Student: The site on NrdR, a transcriptional repressor from Ehrlichia canis, mixes greasy helical surface with charged side chains and loops. How can a small helical binder cover the hydrocarbon while accommodating the polar groups?

The target is: MKCPFCNNINTQVKDSRAIEDDILIRRRRICLVCNSRFTTIEKLLLRSFMVIKKNGETEPFNKQKLLSSILIATKKRPVSHEGINVMVNNIFYELEGKKENAVPTDVIGKMVMDNLFKLDKVAYVRFASVYMNFKNINDFSNIIAKIINEQIL

The starting binder is: DEEEEDEDDEEEKRQLRRALRRILKEFSKSENPEVRRIARVVERNIDSMSAEQLFALLQVLAQLLRSLQ

Computed backbone of the complex, before any changes:
């Protein structure tokens, strides 16, 4: 790993710890040239995948774009930033683990909505209205039924 | 303080139900039978919902109302 301060490749891992339920590895490193210390996060990369938009066009999955849309939906809601980051990471890892090279945006949107419904029903509605762009009465009917049926648990 | 919070929560629910019922009245007049069905389903459940459920429904129904105009 190249040192971020002096660009020398002679760096050494001093400590490694699993974090976020063994999903990530945090490594503390030292540069053997300038003695600077820095931390790296290691994660499993299975493969990249594309997102299939409604118009049929494809684009690479952008984790940061997904995070931004969730943060907008949860603005002023009692949902922690940490909880949102965990949700986004779990969705990302689930999608990376699929053997498909391309995933429709509808699938991604549904995964986000299912998670948001558990966290905050208002944020769920805000996300659904932006991400799915309600087109027909069945979309509305399904969401209404889901909000009502929460009482069964 | 606890009594005051409980009264505020019940008042919030009453305000949310009132707003919902105004929309449901318009839905019950709709020529679309699915819109009328939605009104009946929400009305049957409106008194047993939490403030969070009522607020979420209000946002969905307001959006549906706008899409029908």
């Amino acid at each position: 790993m190249k040192c971020p301060f002096c660009n020398n490749i002679n760096t050494q891992v001093k400590d490694s710890r699993a974090i976020e339920d063994d999903i990530l590895i945090r490594r503390r490193r030292i540069c053997l040239v300038c003695n600077s210390r820095f931390t790296t996060i290691e994660k499993l990369l299975l493969r990249s995948f594309m997102v299939i938009k409604k118009n049929g066009e494809t684009e690479p999955f952008n984790k940061q774009k997904l995070l931004s849309s969730i943060l907008i939906a949860t603005k002023k809601r009692p949902v922690s930033h940490e909880g949102i980051n965990v949700m986004v990471n779990n969705i990302f890892y689930e999608l990376e683990g699929k053997k498909e090279n391309a995933v429709p945006t509808d699938v991604i949107g549904k995964m986000v909505m299912d998670n948001l419904f558990k966290l905050d029903k208002v944020a769920y509605v805000r996300f659904a209205s932006v991400y799915m762009n309600f087109k027909n009465i069945n979309d509305f009917s399904n969401i209404i039924a889901k909000i009502i049926n929460e009482q069964i648990l | 303080d606890e009594e005051e919070e409980d009264e505020d929560d019940e008042e919030e629910k009453r305000q949310l139900r009132r707003a919902l019922r105004r929309i449901l009245k318009e839905f019950s007049k709709s020529e679309n039978p699915e819109v009328r069905r939605i009104a009946r389903v929400v009305e049957r459940n409106i008194d047993s919902m939490s403030a969070e459920q009522l607020f979420a429904l209000l946002q969905v129904l307001a959006q549906l109302l706008r899409s029908l105009q």

Tutor: Every structure and outcome here is computed, with no assay behind it. Each variant is compared with the working design, the best so far. Residues numbered up to 69 are the binder's; all higher numbers are the target's.

Student: Should I expect glutamate in place of Val42, with lysine in place of Leu64, to change binding?

Tutor: Yes, the prediction is much worse, with no reliable pose. Val42 on helix 2 grazes Ile144 and Ile148, and Leu64 on helix 3 rests against Phe140. Charges are probably costly to bury there.

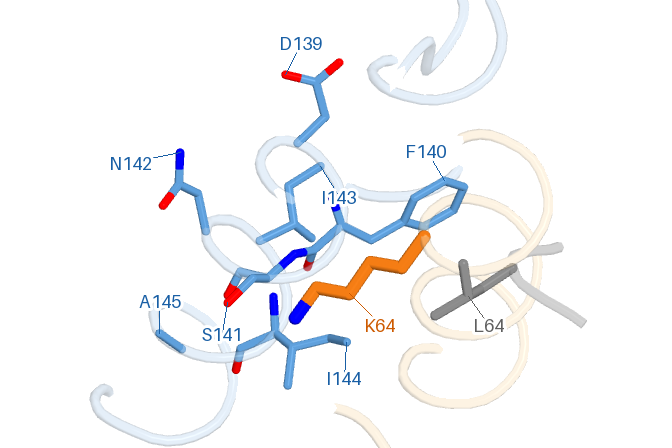
Lysine in place of Leu64, overlaid on the earlier pose near Phe140, with old side chains gray, new ones orange and target residues blue. Dashes in these pictures mark polar contacts in a single prediction; the text goes by what most predictions agree on, which may be fewer bonds.

Student: Would leucine in place of Met49 and methionine in place of Gln63 be a gain or a loss?

Tutor: A large predicted gain. Leu49, in a loop, settles against Ile148, which methionine only brushes. Met63 on helix 3 keeps Phe134 and Phe140 and adds Ser129; a flexible, nonpolar chain plausibly suits those rings. The binder's Arg37 and Val41 also reach Ile152, near the end of the target chain. This becomes the working design.

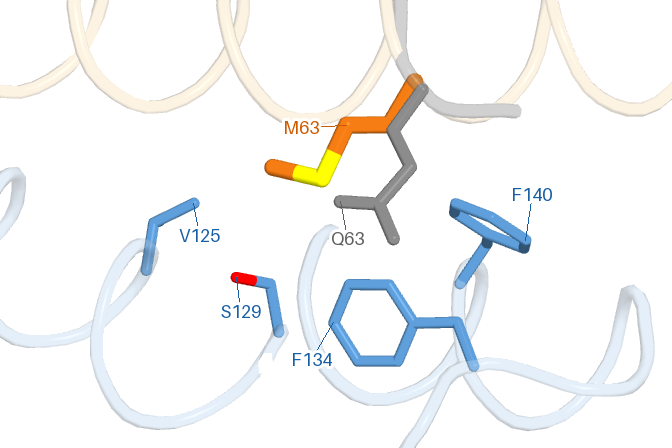
Methionine in place of Gln63, with Ser129, Phe134 and Phe140.

Student: Is valine in place of Leu57, with histidine in place of Met63, favourable?

Tutor: Strongly unfavourable, as modelled. Leu57 on helix 3 spans Ile144, Ile147 and Ile148, whereas the shorter valine reaches only Ile147. His63 hydrogen-bonds to the Ser129 backbone but loses Phe134, and the pose shifts.

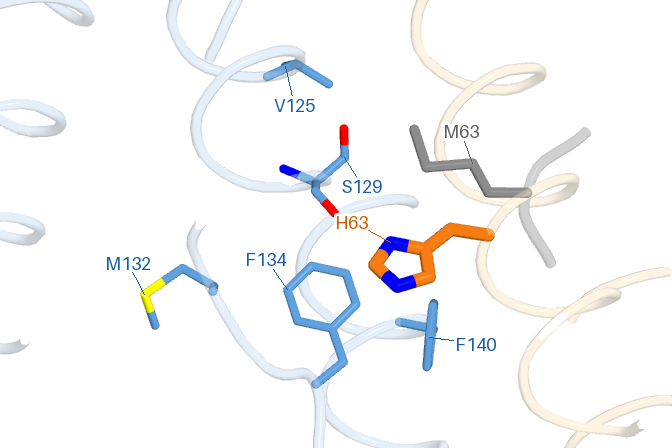
Histidine in place of Met63, with Ser129, Phe134 and Phe140.

Student: Do alanine in place of Pro33 and valine in place of Leu61 make a better binder?

Tutor: No, the two designs are predicted to be on par. Position 33 makes no lasting contact either way. Val61 loosens leucine's hold on Ile144, apparently at little cost. The working design stays.

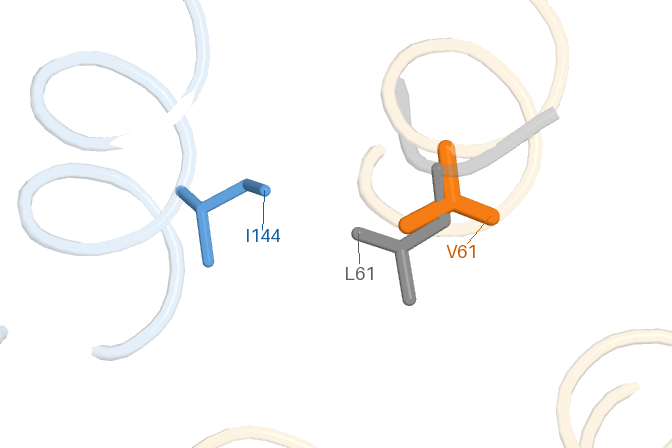
Valine in place of Leu61, with Ile144.

Student: Weaker or stronger with tyrosine in place of Arg44 and threonine in place of Ala56?

Tutor: Much weaker, by prediction. Tyr44 on helix 2 gives up arginine's salt bridge to Glu150. Ala56 on helix 3 nestles among Lys121, Val122 and Ile147, and the branched threonine loses Val122. Either could be responsible.

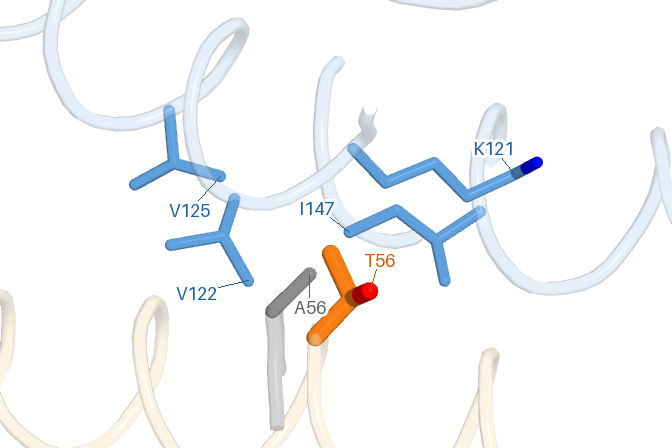
Threonine in place of Ala56, with Lys121, Val122 and Ile147.

Student: Is tyrosine in place of Val41, with leucine in place of Ala56, bad news?

Tutor: Yes, very bad news in the prediction. Tyr41 leaves Ile152 for Ile144, Ala145 and Ile148, while Leu56 trades Val122 for Leu153. Arg37 and Arg44 lose their partners too, suggesting that the added bulk disturbs the fit.

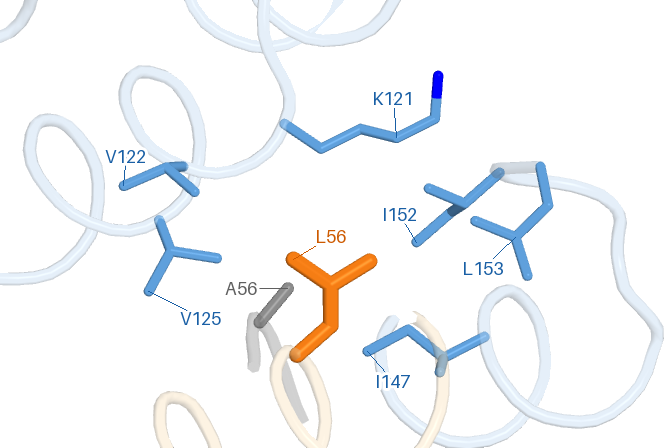
Leucine in place of Ala56, with Lys121, Val122, Ile147 and Leu153.

Student: Should binding change with alanine in place of Pro33, threonine in place of Leu57, arginine in place of Met63 and phenylalanine in place of Ser67?

Tutor: It is expected to worsen greatly. Ala33 stays clear of the target. Arg63 adds backbone hydrogen bonds to Ser129 and Met132, and Phe67 covers Lys135, Asn136, Ile137 and Phe140. But the small, polar Thr57 only skims Ile147, and that lost packing may outweigh the additions.

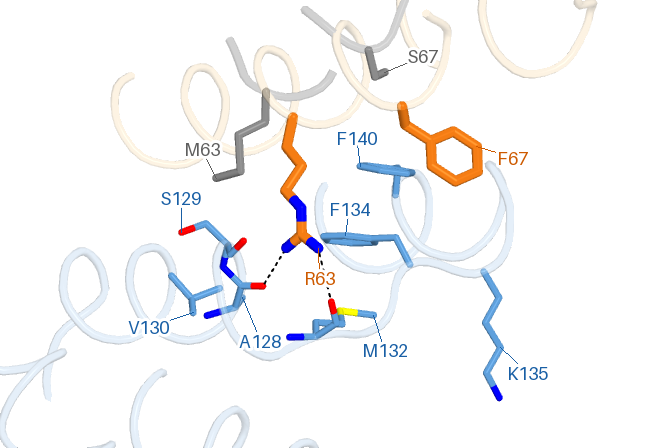
Arginine in place of Met63 and phenylalanine in place of Ser67, with Ser129, Met132, Lys135 and Phe140.

Student: Gain or loss from glutamine in place of Glu52, tyrosine in place of Phe55, serine in place of Ala56 and methionine in place of Leu64?

Tutor: A large computed loss, with no dependable pose. The original helix 3 residues touch Lys121, Val122, Ile147 and Phe140. A hydroxyl may be unwelcome in the snug spot at 56, but four mutations obscure the cause.

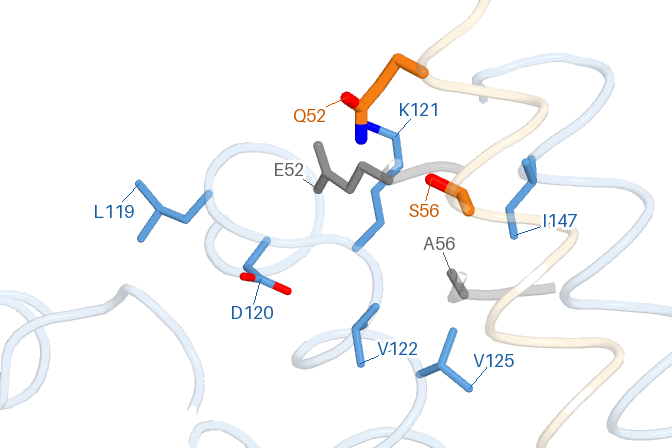
Serine in place of Ala56 and glutamine in place of Glu52, with Asp120, Lys121 and Val122.

Student: Is aspartate in place of Glu52, with phenylalanine in place of Gln59, favourable?

Tutor: Highly unfavourable, the prediction says. Glu52 hydrogen-bonds to the Lys121 backbone despite lying near the like-charged Asp120; aspartate keeps the charge and loses the contact. Phe59 leans on Val125 and Arg126, which glutamine only grazes, but the binder lets go of Ile152 and Leu153.

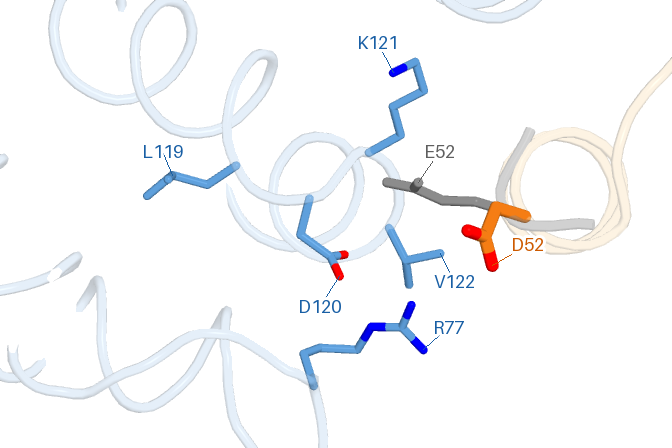
Aspartate in place of Glu52, with Asp120 and Lys121.

Student: Do arginine in place of Glu52 and glycine in place of Ala56 give a better binder?

Tutor: No, a far poorer one is predicted, without a trustworthy pose. Arginine might complement Asp120, but Lys121 and Arg77 are also nearby. Glycine removes the methyl group that meets Val122 and Ile147, and tends to destabilize helices.

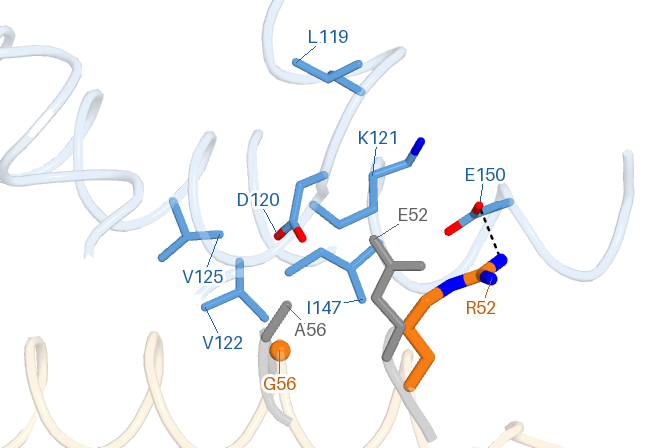
Arginine in place of Glu52 and glycine in place of Ala56, with Asp120, Lys121 and Ile147.

Student: Weaker or stronger with isoleucine in place of Asn32 and arginine in place of Ser67?

Tutor: Neither, as computed. Ile32, in a loop, meets Ile137 more fully, and Arg67 lies against Phe140 and hydrogen-bonds to the Phe134 backbone. These extra contacts bring no clear benefit, so neither mutation is kept.

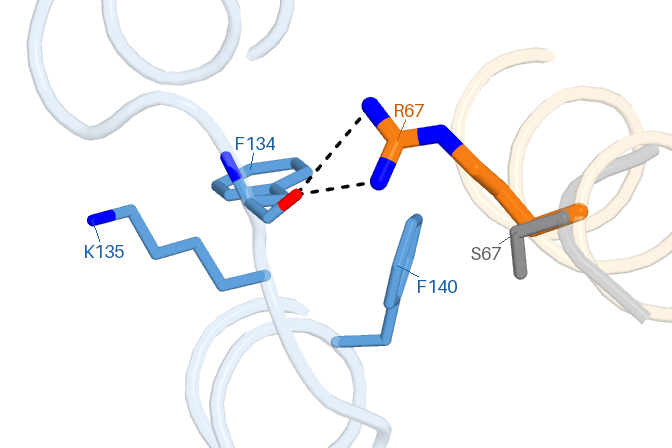
Arginine in place of Ser67, with Phe134 and Phe140.

Student: Is glutamate in place of Gln59, with phenylalanine in place of Ser67, bad news?

Tutor: No, it is good news for predicted binding. Glu59 on helix 3 touches Val122 and forms a salt bridge with Arg126. Where serine only brushes Phe140, Phe67 spreads over Lys135, Asn136 and Phe140, although Met63 slips off both target rings. Phe67 also appears in the poor variant with Thr57, so its companions seem to matter. This is the new working design.

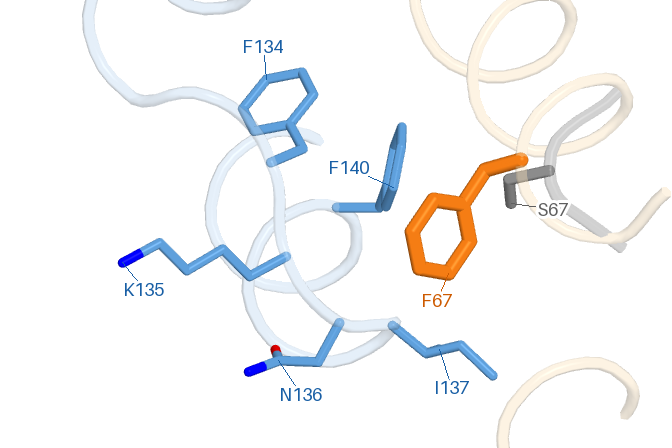
Phenylalanine in place of Ser67, with Lys135, Asn136 and Phe140.

Student: Should I expect a change from serine in place of Val35, methionine in place of both Leu57 and Glu59, and isoleucine in place of Phe67?

Tutor: Yes, a large predicted change for the worse. Ser35 still grazes Ile137, and Met57 keeps all three isoleucines. But Met59 cannot make the salt bridge, Ile67 swaps Asn136 for Phe134, and Arg37 loses Ile152 and Leu153.

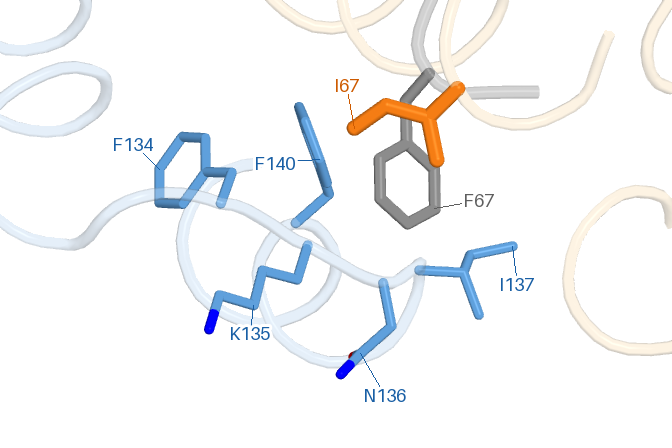
Isoleucine in place of Phe67, with Phe134, Lys135 and Phe140.

Student: Gain or loss with leucine in place of both Arg37 and Phe55, isoleucine in place of Gln53 and tyrosine in place of Leu57?

Tutor: A heavy loss is expected. Arg37 on helix 2 lies along Ile152 and hydrogen-bonds to the Leu153 backbone; leucine does neither. Ile53 cannot repeat glutamine's bond to the Ile147 backbone. Leu55 loses Arg77, while Tyr57 keeps its partners. The missing hydrogen bonds may matter.

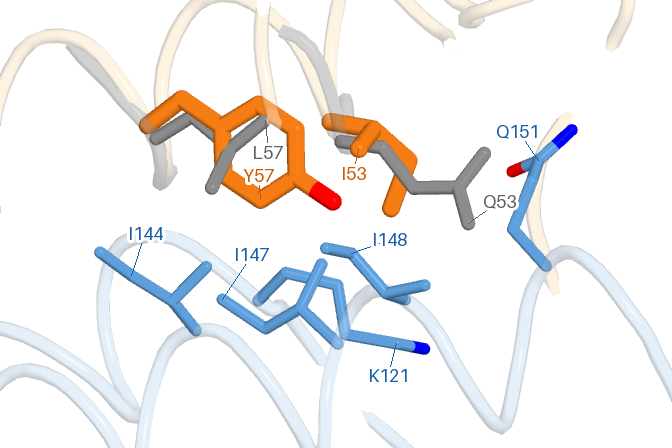
Tyrosine in place of Leu57 and isoleucine in place of Gln53, with Lys121, Ile144, Ile147 and Ile148.

Student: Are tyrosine in place of Phe55, leucine in place of Ala56, arginine in place of Leu61 and valine in place of Phe67 favourable together?

Tutor: Very unfavourable in the model, which finds no convincing pose. Plausibly leucine crowds position 56, arginine brings charge against Ile144, and valine covers less of the loop around Lys135.

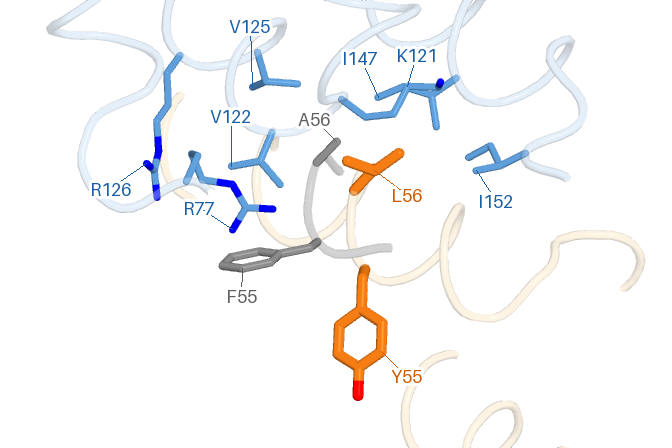
Leucine in place of Ala56 and tyrosine in place of Phe55, with Arg77, Lys121, Val122 and Ile147.

Student: Is the binder better with aspartate in place of Asn32 and alanine in place of Val35?

Tutor: No, it is predicted to be much poorer. Both positions only skim Ile137, before and after. The binder's Ile38 loses Ile152, but the contacts do not really explain so large a drop.

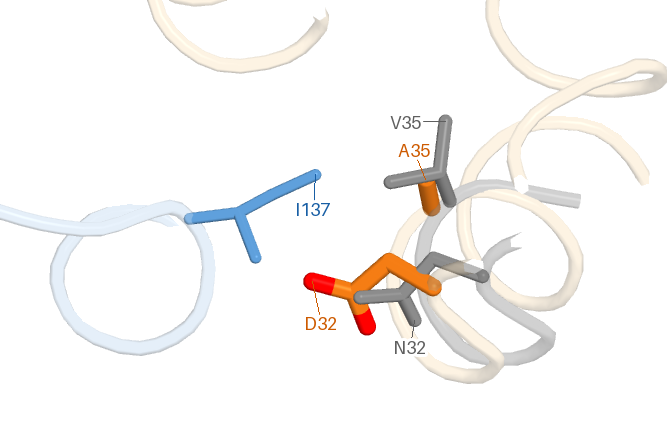
Aspartate in place of Asn32 and alanine in place of Val35, with Ile137.

Student: Weaker or stronger with tyrosine in place of Arg37, asparagine in place of Gln53, serine in place of Val60 and methionine in place of Phe67?

Tutor: Weaker, as modelled. Tyr37 loses touch with the target, and Asn53 hydrogen-bonds to Gln151 instead of the Ile147 backbone. Ser60 merely brushes Ile143 and Ile144, where valine sits firmly. Met67 keeps the ring's partners and adds Ile137, so the cost probably lies elsewhere.

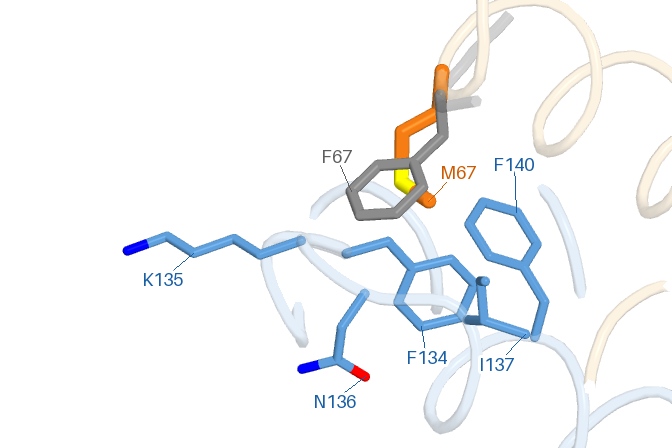
Methionine in place of Phe67, with Lys135, Asn136, Ile137 and Phe140.

Student: Is tryptophan in place of Arg37, with methionine in place of Gln53, bad news?

Tutor: Yes, predicted binding falls sharply. Trp37 moves to Ser141, Ile144 and Ala145, and helix 2 releases Glu150 and Ile152. Met53 adds Val122 and Val125 but forfeits the backbone hydrogen bond. Greasy contact seems a poor substitute for those polar links.

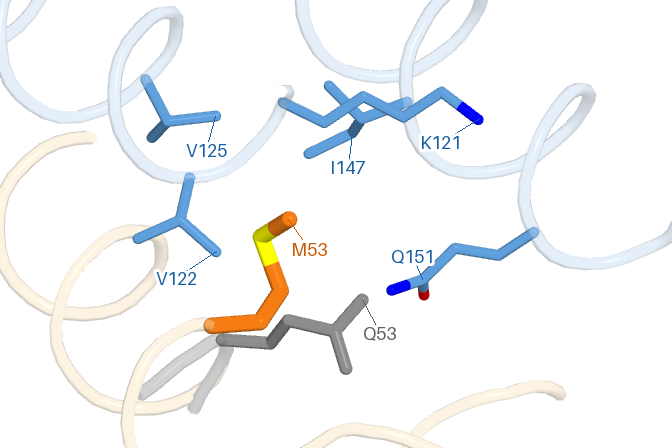
Methionine in place of Gln53, with the old binder overlaid on the new pose beside Lys121, Val122, Val125 and Ile147.

Student: Should binding change with arginine in place of Glu11, asparagine in place of Glu52, and alanine in place of both Phe55 and Val60?

Tutor: Yes, for the better, by prediction. Asn52 keeps the Lys121 backbone bond and hydrogen-bonds to Asp120, plausibly turning repulsion into attraction. Position 11 on helix 1 makes no lasting contact, and both alanines touch the target only lightly. No mutation can take sole credit, and all four are carried forward.

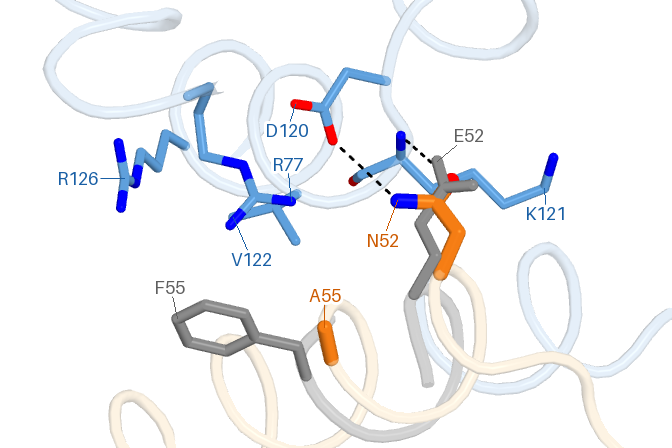
Asparagine in place of Glu52 and alanine in place of Phe55, with Asp120, Lys121 and Val122.

Student: Which design is best overall?

Tutor: That last one, which is predicted to bind far better than the start, with a confidently modelled interface.

Its sequence is: DEEEEDEDDEREKRQLRRALRRILKEFSKSENPEVRRIARVVERNIDSLSANQLAALLEALAMLLRFLQ

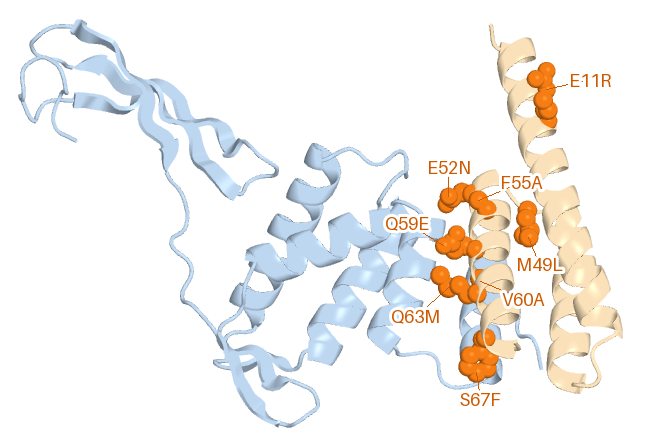
The final complex, with the target pale blue, the binder pale orange and side chains that differ from the start as orange spheres.

Student: So what does this target want from a binder?

Tutor: The predictions favor a nonpolar centre on helix 3: leucine at 57 across Ile144, Ile147 and Ile148, alanine at 56 beside Val122, and Met63, Leu64 and Phe67 around Phe140. Around it they favor matched polar groups: neutral Asn52 by Asp120, Gln53 on the Ile147 backbone, and Glu59 opposite Arg126. On helix 2, Arg44 pairs with Glu150, while Arg37, Ile38 and Val41 hold Ile152. Large side chains at 55 and 60 appear dispensable.

Since the mutations come in groups, the warnings are inferences. The predictions argue against replacing Ala56 or Arg37, shortening Leu57, putting charge into the greasy contacts at 42, 61 and 64, or buying new packing at the expense of the hold on Glu150 and Ile152.